# Designing an antibody Fv against an RCK C-terminal domain-containing protein

Our target is an RCK C-terminal domain-containing protein from the unclassified Parcubacteria group.

Target sequence: MKIGRMRRKVKMKTINYETYIPVNSMVSGKTVRRVENESGLKISQVHNGLITPETCILPAPNMVLRPGMAVKVCGINRREFEKFRKVIFTRVIDGKEVY

Starting Fv, numbered sequentially along each chain: VH: QVQLVQSGAEVKKPGSSVKVSCKASGGFFSSYAIGWVRQAPGQGLEWVGSVAFDLGTTNYARKFQGRVTITADKSSNIAYMELTSLRFEDTAVYYCARTFSFWPDESGKIKPGPIFVWGQGTTVTVSS VL: QSALTQPPSASGSPGQSVTISCTGTYNDIGRNNFISWYQQHAGKVPKLMIFEVAIRQSGVPDRFSGSKSGNTASLTVSGLQAEDEADYYCSSSTDKDSTLVFGGGTKLTVL

Folding the sequences together gives this model.
Amino acid sequence: MKIGRMRRKVKMKTINYETYIPVNSMVSGKTVRRVENESGLKISQVHNGLITPETCILPAPNMVLRPGMAVKVCGINRREFEKFRKVIFTRVIDGKEVY
Amino acid sequence: QVQLVQSGAEVKKPGSSVKVSCKASGGFFSSYAIGWVRQAPGQGLEWVGSVAFDLGTTNYARKFQGRVTITADKSSNIAYMELTSLRFEDTAVYYCARTFSFWPDESGKIKPGPIFVWGQGTTVTVSS
Amino acid sequence: QSALTQPPSASGSPGQSVTISCTGTYNDIGRNNFISWYQQHAGKVPKLMIFEVAIRQSGVPDRFSGSKSGNTASLTVSGLQAEDEADYYCSSSTDKDSTLVFGGGTKLTVL
């Protein structure tokens, strides 16, 4: 059996996705490297403000994520997309994580 | 920067349908929503609905459910809004819009984010 | 129908501050931080000014600020200038229907 060859039998659909970091996101104040290590995701771009380039250019690993930044992930499948959404949109309110 | 360019003005009779196009120039439809907002003469802004093509989901405002179909052709970077059973009250400027997408619920509906790019608008006039 | 209530007009003299309110339900405003403000000059397309209650979009002067208290969001324009004369709309990206709702708009006049 060819476990781990699912891509060869069925090509998984992938997407490029961008959003912004909301107020109180659990990623606020963390570096790109830290978020990638904790989530297993690869952040493909970070930009100040909601005007994002139409490219997938890796950010500096020590860049600090802050509310209002646009964040892009490229070439992700549905599972990675759902994880990315949860990572960005889980907020910390009164010391509790709220999704 | 992505620009949204819409099709030209339409004059329609009550009971007919209109299909407005919105082409994204200089870019591609990645993982964002293309939404539609209308503005009747002298009135405010009203959300119509959106499509997030990379996940195959649409989201229509309750007022338009059953009369609107929002689609896109990823190969041409064109989104469409079709509104059927037109009424005089549907006379408005229809804007297409680029938003960031959110995934708020388990039904697969996406919550539209802030609108940071607007099309130039398409005037639809419904008259007999 | 509009779920968000704005005053139909507001006014101020150059250099003064004006605050425009946007009142909704707990679900649309009180617990929801996905609130934006748009500026629309006569005959023009709308422009995003503020999102996430208080974050200014790139290129928006810092005399525009946003806030929220209870079920009311507010846009404050300080140091009012003639070019600030426009219609202003609030919006909320709601959880209930996963939709965007707009306020009715406020015409800001600079005296």
């Amino acid at each position: 059996m060819k476990i781990g060859r699912m891509r060869r039998k069925v090509k998984m659909k992938t997407i490029n996705y961008e959003t912004y970091i909301p107020v109180n996101s659990m990623v606020s104040g963390k570096t790109v490297r830290r978020v990638e290590n904790e989530s297993g995701l690869k952040i493909s771009q970070v930009h100040n403000g909601l005007i994002t380039p139409e490219t997938c250019i890796l950010p500096a690993p020590n860049m600090v994520l802050r509310p209002g930044m646009a964040v892009k992930v490229c070439g992700i499948n549905r599972r990675e997309f759902e994880k990315f959404r949860k990572v960005i949109f889980t907020r910390v309110i009164d010391g509790k994580e709220v999704y | 920067q992505v620009q949204l360019v819409q099709s030209g003005a339409e004059v329609k009779k009550p009971g007919s349908s209109v299909k407005v196009s919105c082409k994204a120039s200089g870019g591609f439809f990645s993982s964002y929503a293309i939404g539609w907002v209308r503005q009747a003469p002298g009135q405010g802004l009203e959300w119509v609905g959106s499509v997030a093509f990379d996940l195959g989901t649409t989201n229509y405002a309750r007022k338009f459910q059953g009369r609107v179909t929002i689609t896109a052709d990823k190969s041409s970077n064109i989104a469409y809004m079709e509104l059927t059973s037109l009424r005089f009250e549907d006379t408005a400027v229809y804007y297409c819009a680029r938003t960031f997408s959110f995934w708020p619920d388990e039904s697969g509906k996406i919550k539209p984010g802030p609108i940071f790019v607007w099309g130039q608008g398409t005037t639809v006039t419904v008259s007999s | 129908q509009s779920a968000l209530t704005q005053p139909p007009s507001a006014s101020g003299s150059p250099g003064q501050s004006v605050t425009i309110s946007c009142t909704g339900t707990y679900n649309d405003i009180g617990r929801n931080n996905f609130i934006s403000w748009y500026q629309q000059h006569a005959g023009k397309v709308p422009k995003l000014m503020i999102f996430e209650v208080a974050i200014r979009q790139s290129g928006v002067p810092d005399r525009f600020s946003g806030s929220k208290s209870g079920n009311t969001a507010s846009l404050t324009v300080s140091g009012l200038q003639a070019e600030d004369e426009a219609d202003y709309y609030c919006s909320s990206s709601t959880d209930k229907d996963s939709t965007l709702v707009f306020g009715g708009g406020t015409k800001l006049t600079v005296l």

Every structure and outcome here is a computed prediction, untested by experiment.

## H:p.Ser31Val/H:p.Ala52Asp/H:p.Trp103Phe/H:p.Glu106Pro

This mutant, compared with the starting design, is predicted to enhance affinity greatly. H: and L: mark the binder's heavy and light chains; unprefixed residues are the target's.

In CDR-H1, H:Ser31 rests against Tyr17. The more hydrophobic valine also reaches Phe81, and its backbone hydrogen-bonds with that of Asn16. In CDR-H3, H:Trp103 lies on helical Phe81 and Arg85, whereas the smaller phenylalanine settles against Phe89 and Tyr99. Positions H:52 and H:106 make no steady contact before or after. We cannot divide the credit, and all four changes enter the running best.

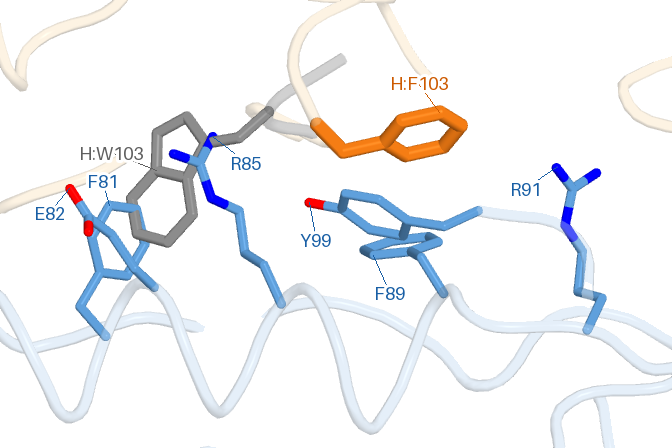
H:p.Trp103Phe near Phe81, Arg85, Phe89 and Tyr99, with the old side chain gray, the new one orange and target residues blue. These views use one predicted model apiece and draw its polar contacts as dashes; only those that persist from model to model count as bonds in the text.

## L:p.Asn32His/L:p.Ile55Val/L:p.Ser98Gly

With these changes in place, the binder is predicted to bind worse than the running best. Only L:Ile55, in CDR-L2, touches the target, at Pro67 and Gly68. Valine, one carbon shorter, just grazes Val23 and Gly68, so reach may matter here. H:Phe28 also loses its packing.

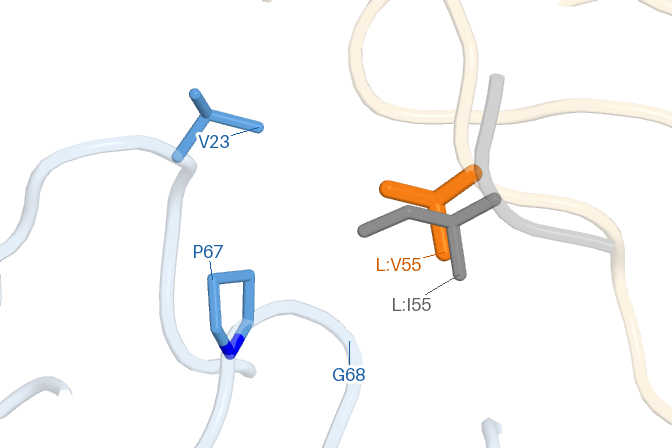
L:p.Ile55Val beside Val23, Pro67 and Gly68.

## H:p.Val31Asp/H:p.Asp54Arg/H:p.Phe100Val/L:p.Phe51Leu

The modelled complex bearing these changes is likely far looser than with the running best, and the pose shifts. In CDR-H3, H:Phe100 spans Glu18, Thr19, Tyr20 and Leu50; valine keeps only Thr19. Framework L:Phe51 covers Tyr20, Leu50 and Gly68; leucine keeps only Tyr20. Reversing the charge of H:Asp54 in CDR-H2 removes a salt bridge to Arg78, and H:Asp31 gives up valine's hydrophobic contacts. Any of these could contribute.

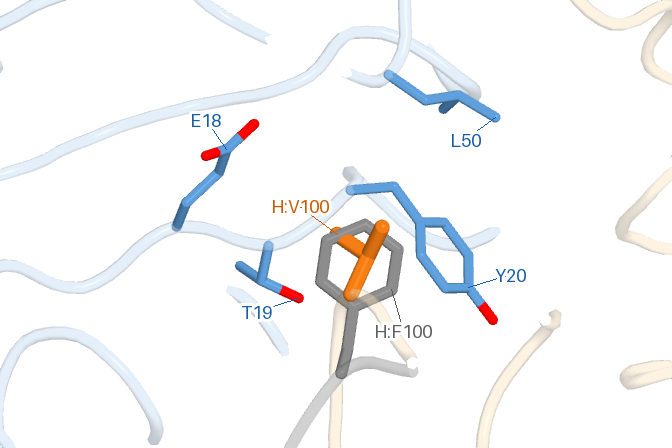
H:p.Phe100Val beside Glu18, Thr19, Tyr20 and Leu50.

## H:p.Phe29Trp/H:p.Ser30Arg/H:p.Phe102Thr

With this set applied, binding is expected to be reduced. In CDR-H1, H:Phe29 leaves the Asn16–Glu18 strand as tryptophan, moving to Thr52 and Glu54. H:Arg30 trades serine's hydrogen bonds with Asn16 for packing on Ile15. In CDR-H3, threonine cannot replace the ring of H:Phe102 against Tyr20 and Phe89. Both loops seem to lose some hold.

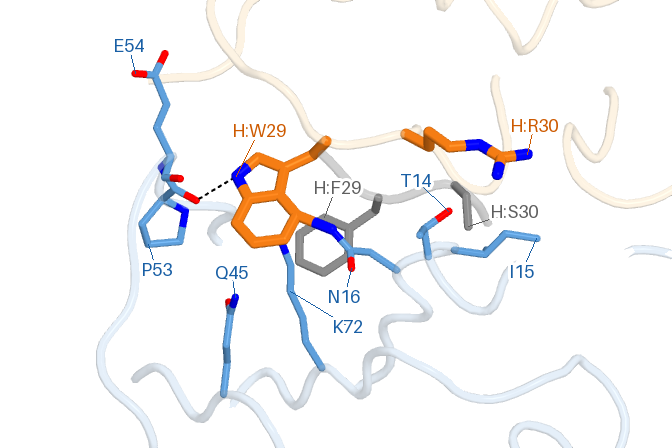
H:p.Phe29Trp/H:p.Ser30Arg near Ile15, Asn16 and Glu54, with the old binder laid onto the new pose.

## H:p.Gly26Pro/H:p.Gly27Phe/H:p.Ser101Thr/H:p.Phe102Trp

With these four changes, the modelled complex seems much more loosely bound. H:Thr101 retains serine's backbone bond to Tyr17, but H:Trp102 loses its own, along with the Tyr20 contact. H:Phe27 packs on Glu54 where glycine's backbone forms a hydrogen bond. Replacing two flexible glycines may also strain CDR-H1.

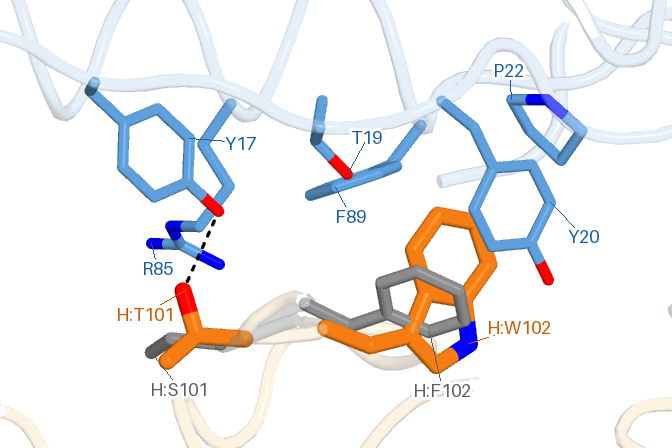
H:p.Ser101Thr/H:p.Phe102Trp near Tyr17, Tyr20 and Phe89.

## H:p.Gly27Ser/H:p.Ser101Arg/L:p.Phe34Tyr

Due to these changes, the predicted interaction is severely undermined. H:Ser27 loses the backbone bond to Glu54, the pose shifts, and H:Phe28 leaves Asn16. Yet H:Arg101 adds a hydrogen bond to Asn16, and in CDR-L1, L:Tyr34 simply swaps Arg91 for Phe89. New contacts need not mean a better fit overall.

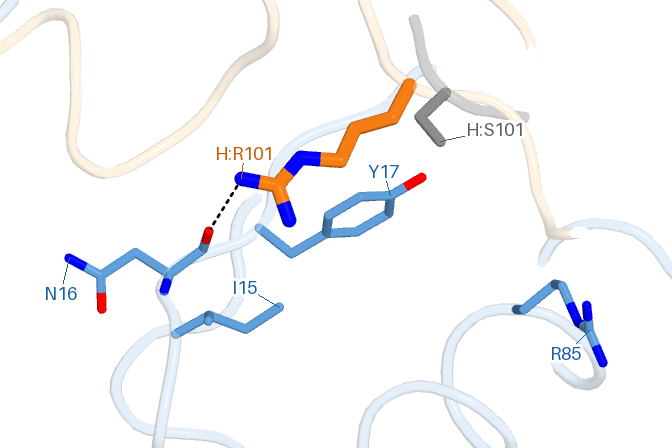
H:p.Ser101Arg near Asn16, Tyr17 and Arg85.

## H:p.Thr99Ser/H:p.Pro112Phe/H:p.Gly113Pro

This mutant, compared with the running best, is predicted to enhance affinity. None of these CDR-H3 positions has a steady contact beforehand, and afterwards only H:Pro113 brushes Tyr20. Their neighbours gain, however: H:Phe103 reaches Tyr20, and H:Pro104 meets Phe89 and Tyr99, although H:Phe28 loses its bond to Asn16. Perhaps moving the proline sets the loop in a more suitable shape. All three changes join the running best.

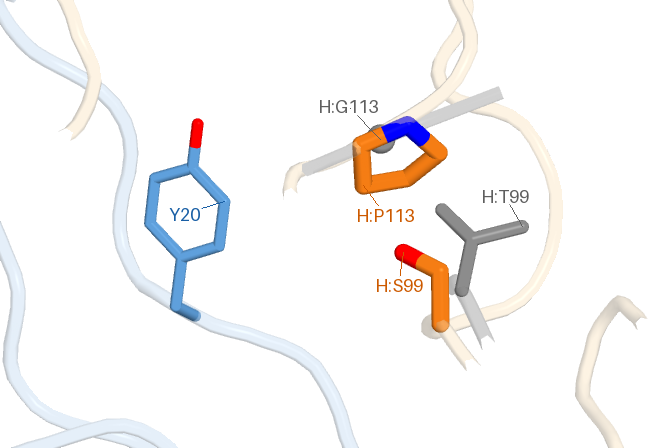
H:p.Thr99Ser/H:p.Gly113Pro near Tyr20.

## H:p.Phe100Gly/H:p.Ser101Arg/H:p.Phe103Leu/L:p.Phe51Met

With these changes in place, the binder is predicted to bind far worse, and no reliable pose emerges. We therefore have no new contacts to inspect. All three replaced phenylalanines press on Tyr20 in the running best, so dismantling that aromatic cluster is a reasonable suspect.

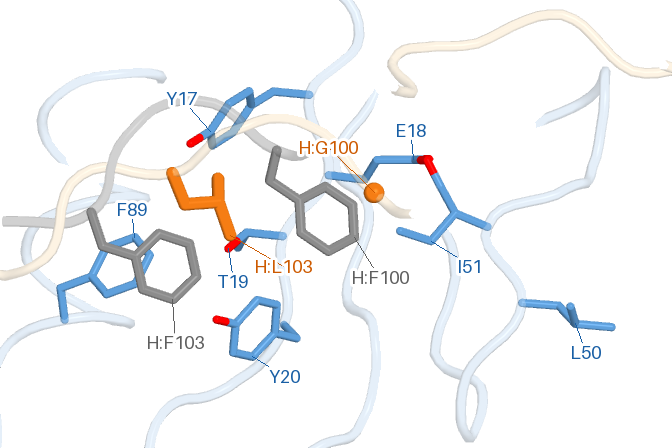
H:p.Phe100Gly/H:p.Phe103Leu near Tyr20, Leu50 and Phe89.

## H:p.Val31Ser/H:p.Phe103Trp/H:p.Pro106Glu/H:p.Pro113Gly

The computed complex bearing these four reversions is likely far looser than with the running best. The pose shifts, and H:Trp103 sits by Ile15, Asn77, Arg78 and Phe81, away from Tyr20 and Phe89. H:Ser31 gives up Tyr17 and Phe81. H:Pro106 lies against Arg91 and Val98, but glutamate holds neither, despite a charge that complements arginine. Loop shape may matter more than charge there.

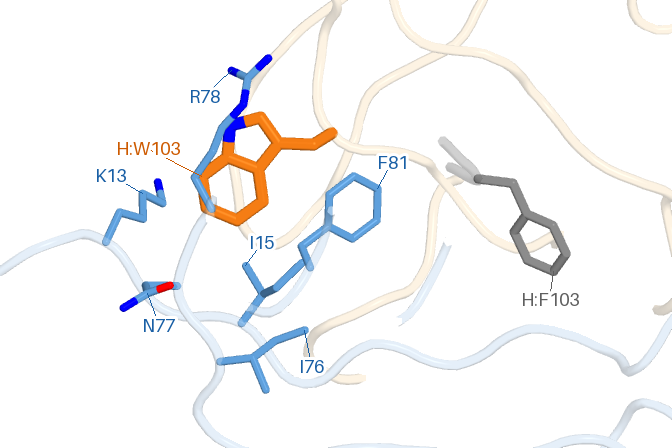
H:p.Phe103Trp near Ile15, Arg78 and Phe81, with the old binder laid onto the new pose.

## H:p.Phe103Tyr/H:p.Phe116Val/L:p.Phe34Arg

With this set applied, predicted binding is reduced. H:Tyr103 keeps Phe89 but loses Tyr20, perhaps because its hydroxyl fits poorly, and H:Pro104 slips off Phe89. At the end of CDR-H3, H:Val116 still meets Leu50 and Ile51, as phenylalanine does. L:Arg34 gives up only glancing contacts with Tyr20 and Arg91.

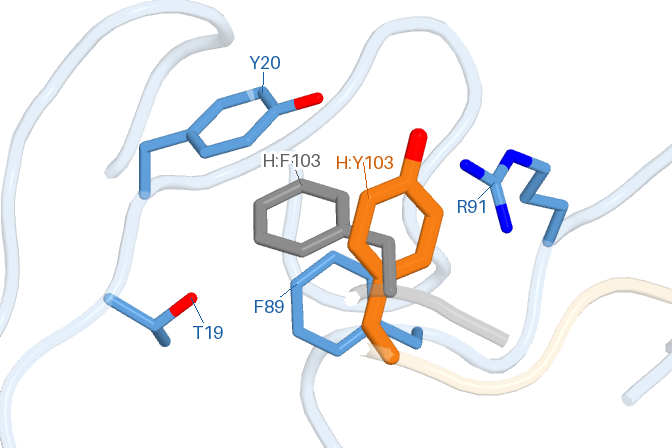
H:p.Phe103Tyr near Tyr20, Phe89 and Arg91.

## H:p.Phe29Met/H:p.Val31Pro/H:p.Phe103Leu/L:p.Phe51Leu

With these changes, the modelled complex seems much more loosely bound. H:Pro31, which has no amide hydrogen, loses the backbone pairing with Asn16 and the Phe81 contact. H:Leu103 loses Tyr20, L:Leu51 loses Gly68, and H:Met29 makes no steady contact. Leucine preserves hydrophobicity but apparently covers less than a flat ring.

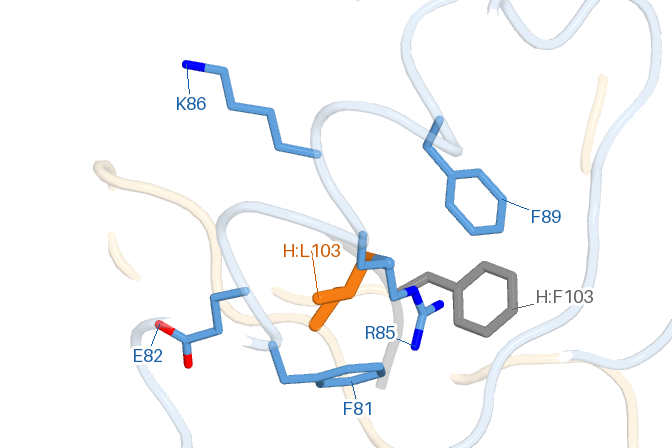
H:p.Phe103Leu near Phe81, Arg85 and Phe89, with the old binder laid onto the new pose.

## H:p.Gly27Glu/L:p.Phe34Trp/L:p.Phe51Tyr/L:p.Glu52Lys

Due to these changes, the predicted interaction is severely undermined, leaving no trustworthy pose. In the running best, L:Glu52 of CDR-L2 hydrogen-bonds to Tyr20 and the Val23 backbone while resting on Pro22. Lysine cannot accept those bonds. That is a possible cause, although the other three changes all add bulk.

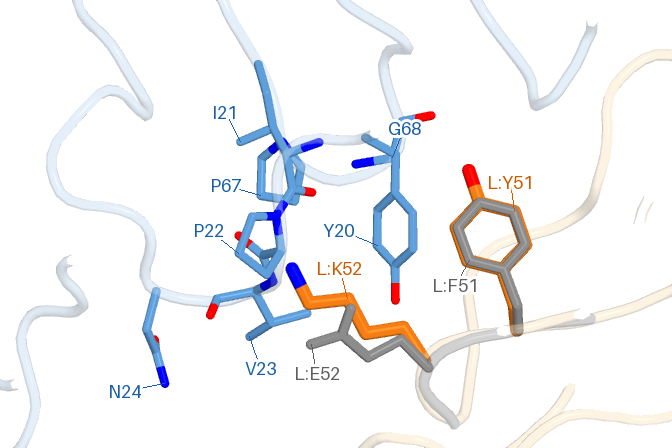
L:p.Phe51Tyr/L:p.Glu52Lys near Tyr20, Val23 and Gly68, with the mutant laid onto the earlier design's pose.

## H:p.Phe28Leu/H:p.Leu55Gln/L:p.Glu52Trp

This mutant, compared with the running best, is predicted to reduce affinity sharply, again without a dependable pose. H:Phe28 has no steady contact to lose, and H:Leu55 only skims Arg85. Suspicion therefore falls on L:Trp52, whose large ring cannot stand in for a carboxylate.

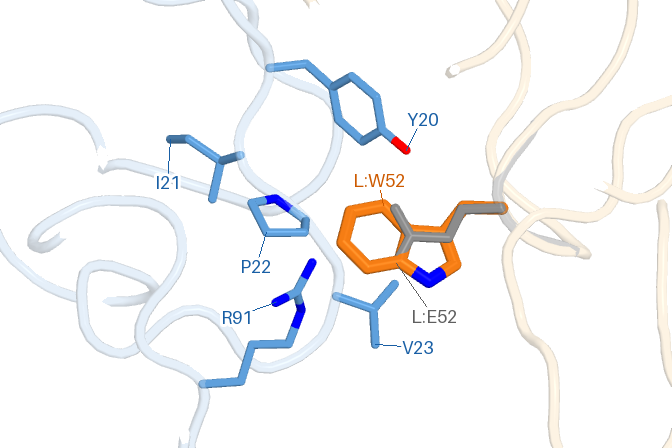
L:p.Glu52Trp near Tyr20, Pro22 and Val23, with the mutant laid onto the earlier design's pose.

## H:p.Phe29Tyr/H:p.Val31Ser/H:p.Phe100Leu/L:p.Ser58Arg

With these changes in place, the binder is expected to bind worse. H:Leu100 keeps Glu18 through Tyr20 but misses Leu50, while H:Ser31 keeps the Asn16 pairing but misses Phe81. H:Tyr29 gains a backbone bond to Asn16, and L:Arg58 in CDR-L2 bonds to the Asn48 backbone. These additions apparently do not repay the lost hydrophobic packing.

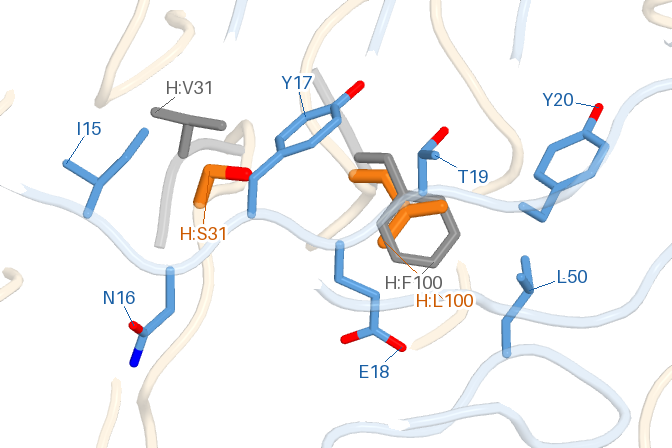
H:p.Val31Ser/H:p.Phe100Leu near Asn16, Tyr17, Tyr20 and Leu50.

## H:p.Phe28Asn/H:p.Pro104Met/L:p.Glu52Ile

The complex bearing these changes is predicted to be far looser than with the running best, and its pose is unresolved. Isoleucine removes the hydrogen-bonding group of L:Glu52. Flexible methionine also replaces the rigid H:Pro104 ring against Phe89 and Tyr99, so either loss could be responsible.

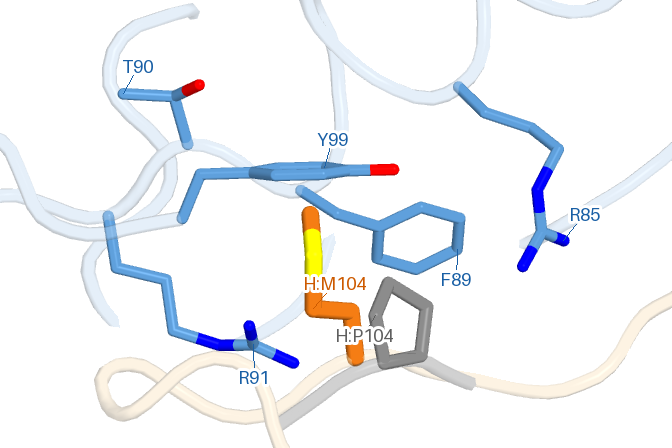
H:p.Pro104Met near Phe89, Arg91 and Tyr99, with the mutant laid onto the earlier design's pose.

## What this target wants

The best design overall carries H:p.Ser31Val/H:p.Ala52Asp/H:p.Thr99Ser/H:p.Trp103Phe/H:p.Glu106Pro/H:p.Pro112Phe/H:p.Gly113Pro. It is predicted to bind far better than the start, with a confidently modelled interface.

Final sequence: VH: QVQLVQSGAEVKKPGSSVKVSCKASGGFFSVYAIGWVRQAPGQGLEWVGSVDFDLGTTNYARKFQGRVTITADKSSNIAYMELTSLRFEDTAVYYCARSFSFFPDPSGKIKFPPIFVWGQGTTVTVSS VL: QSALTQPPSASGSPGQSVTISCTGTYNDIGRNNFISWYQQHAGKVPKLMIFEVAIRQSGVPDRFSGSKSGNTASLTVSGLQAEDEADYYCSSSTDKDSTLVFGGGTKLTVL

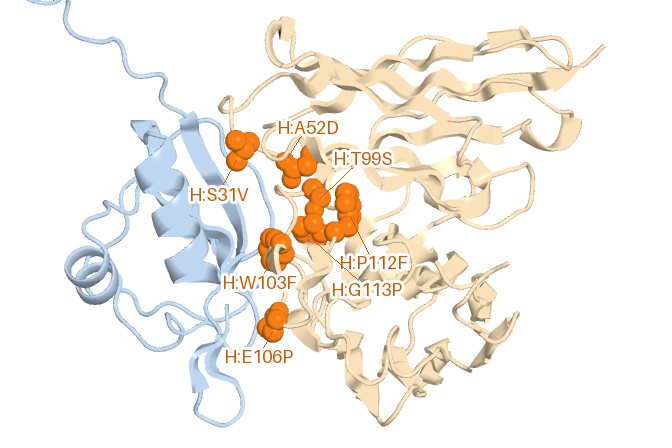
The final complex, with the target pale blue, the binder pale orange and side chains that differ from the start as orange spheres.

No change is tested alone, so our lessons remain inferences. The predictions favor a hydrophobic cover over Tyr20 and Leu50, built from H:Phe100, L:Phe51 and H:Pro114, with H:Phe103 linking Tyr20 to Phe89. They favor compact prolines at H:104 and H:106 against the target's C-terminal region, and a CDR-H3 that keeps H:Ser99, H:Phe112 and H:Pro113 together.

Around that core, they favor a small hydrophobe at H:31 that reaches Tyr17 and Phe81 while its backbone pairs with Asn16, and isoleucine at L:55 by Pro67. They also favor two acids: L:Glu52 for Tyr20 and the Val23 backbone, and H:Asp54 for Arg78.

The predictions argue against shrinking the three central phenylalanines, enlarging H:Phe103, replacing H:Gly27 or L:Glu52, and trading hydrophobic coverage for extra hydrogen bonds at the rim.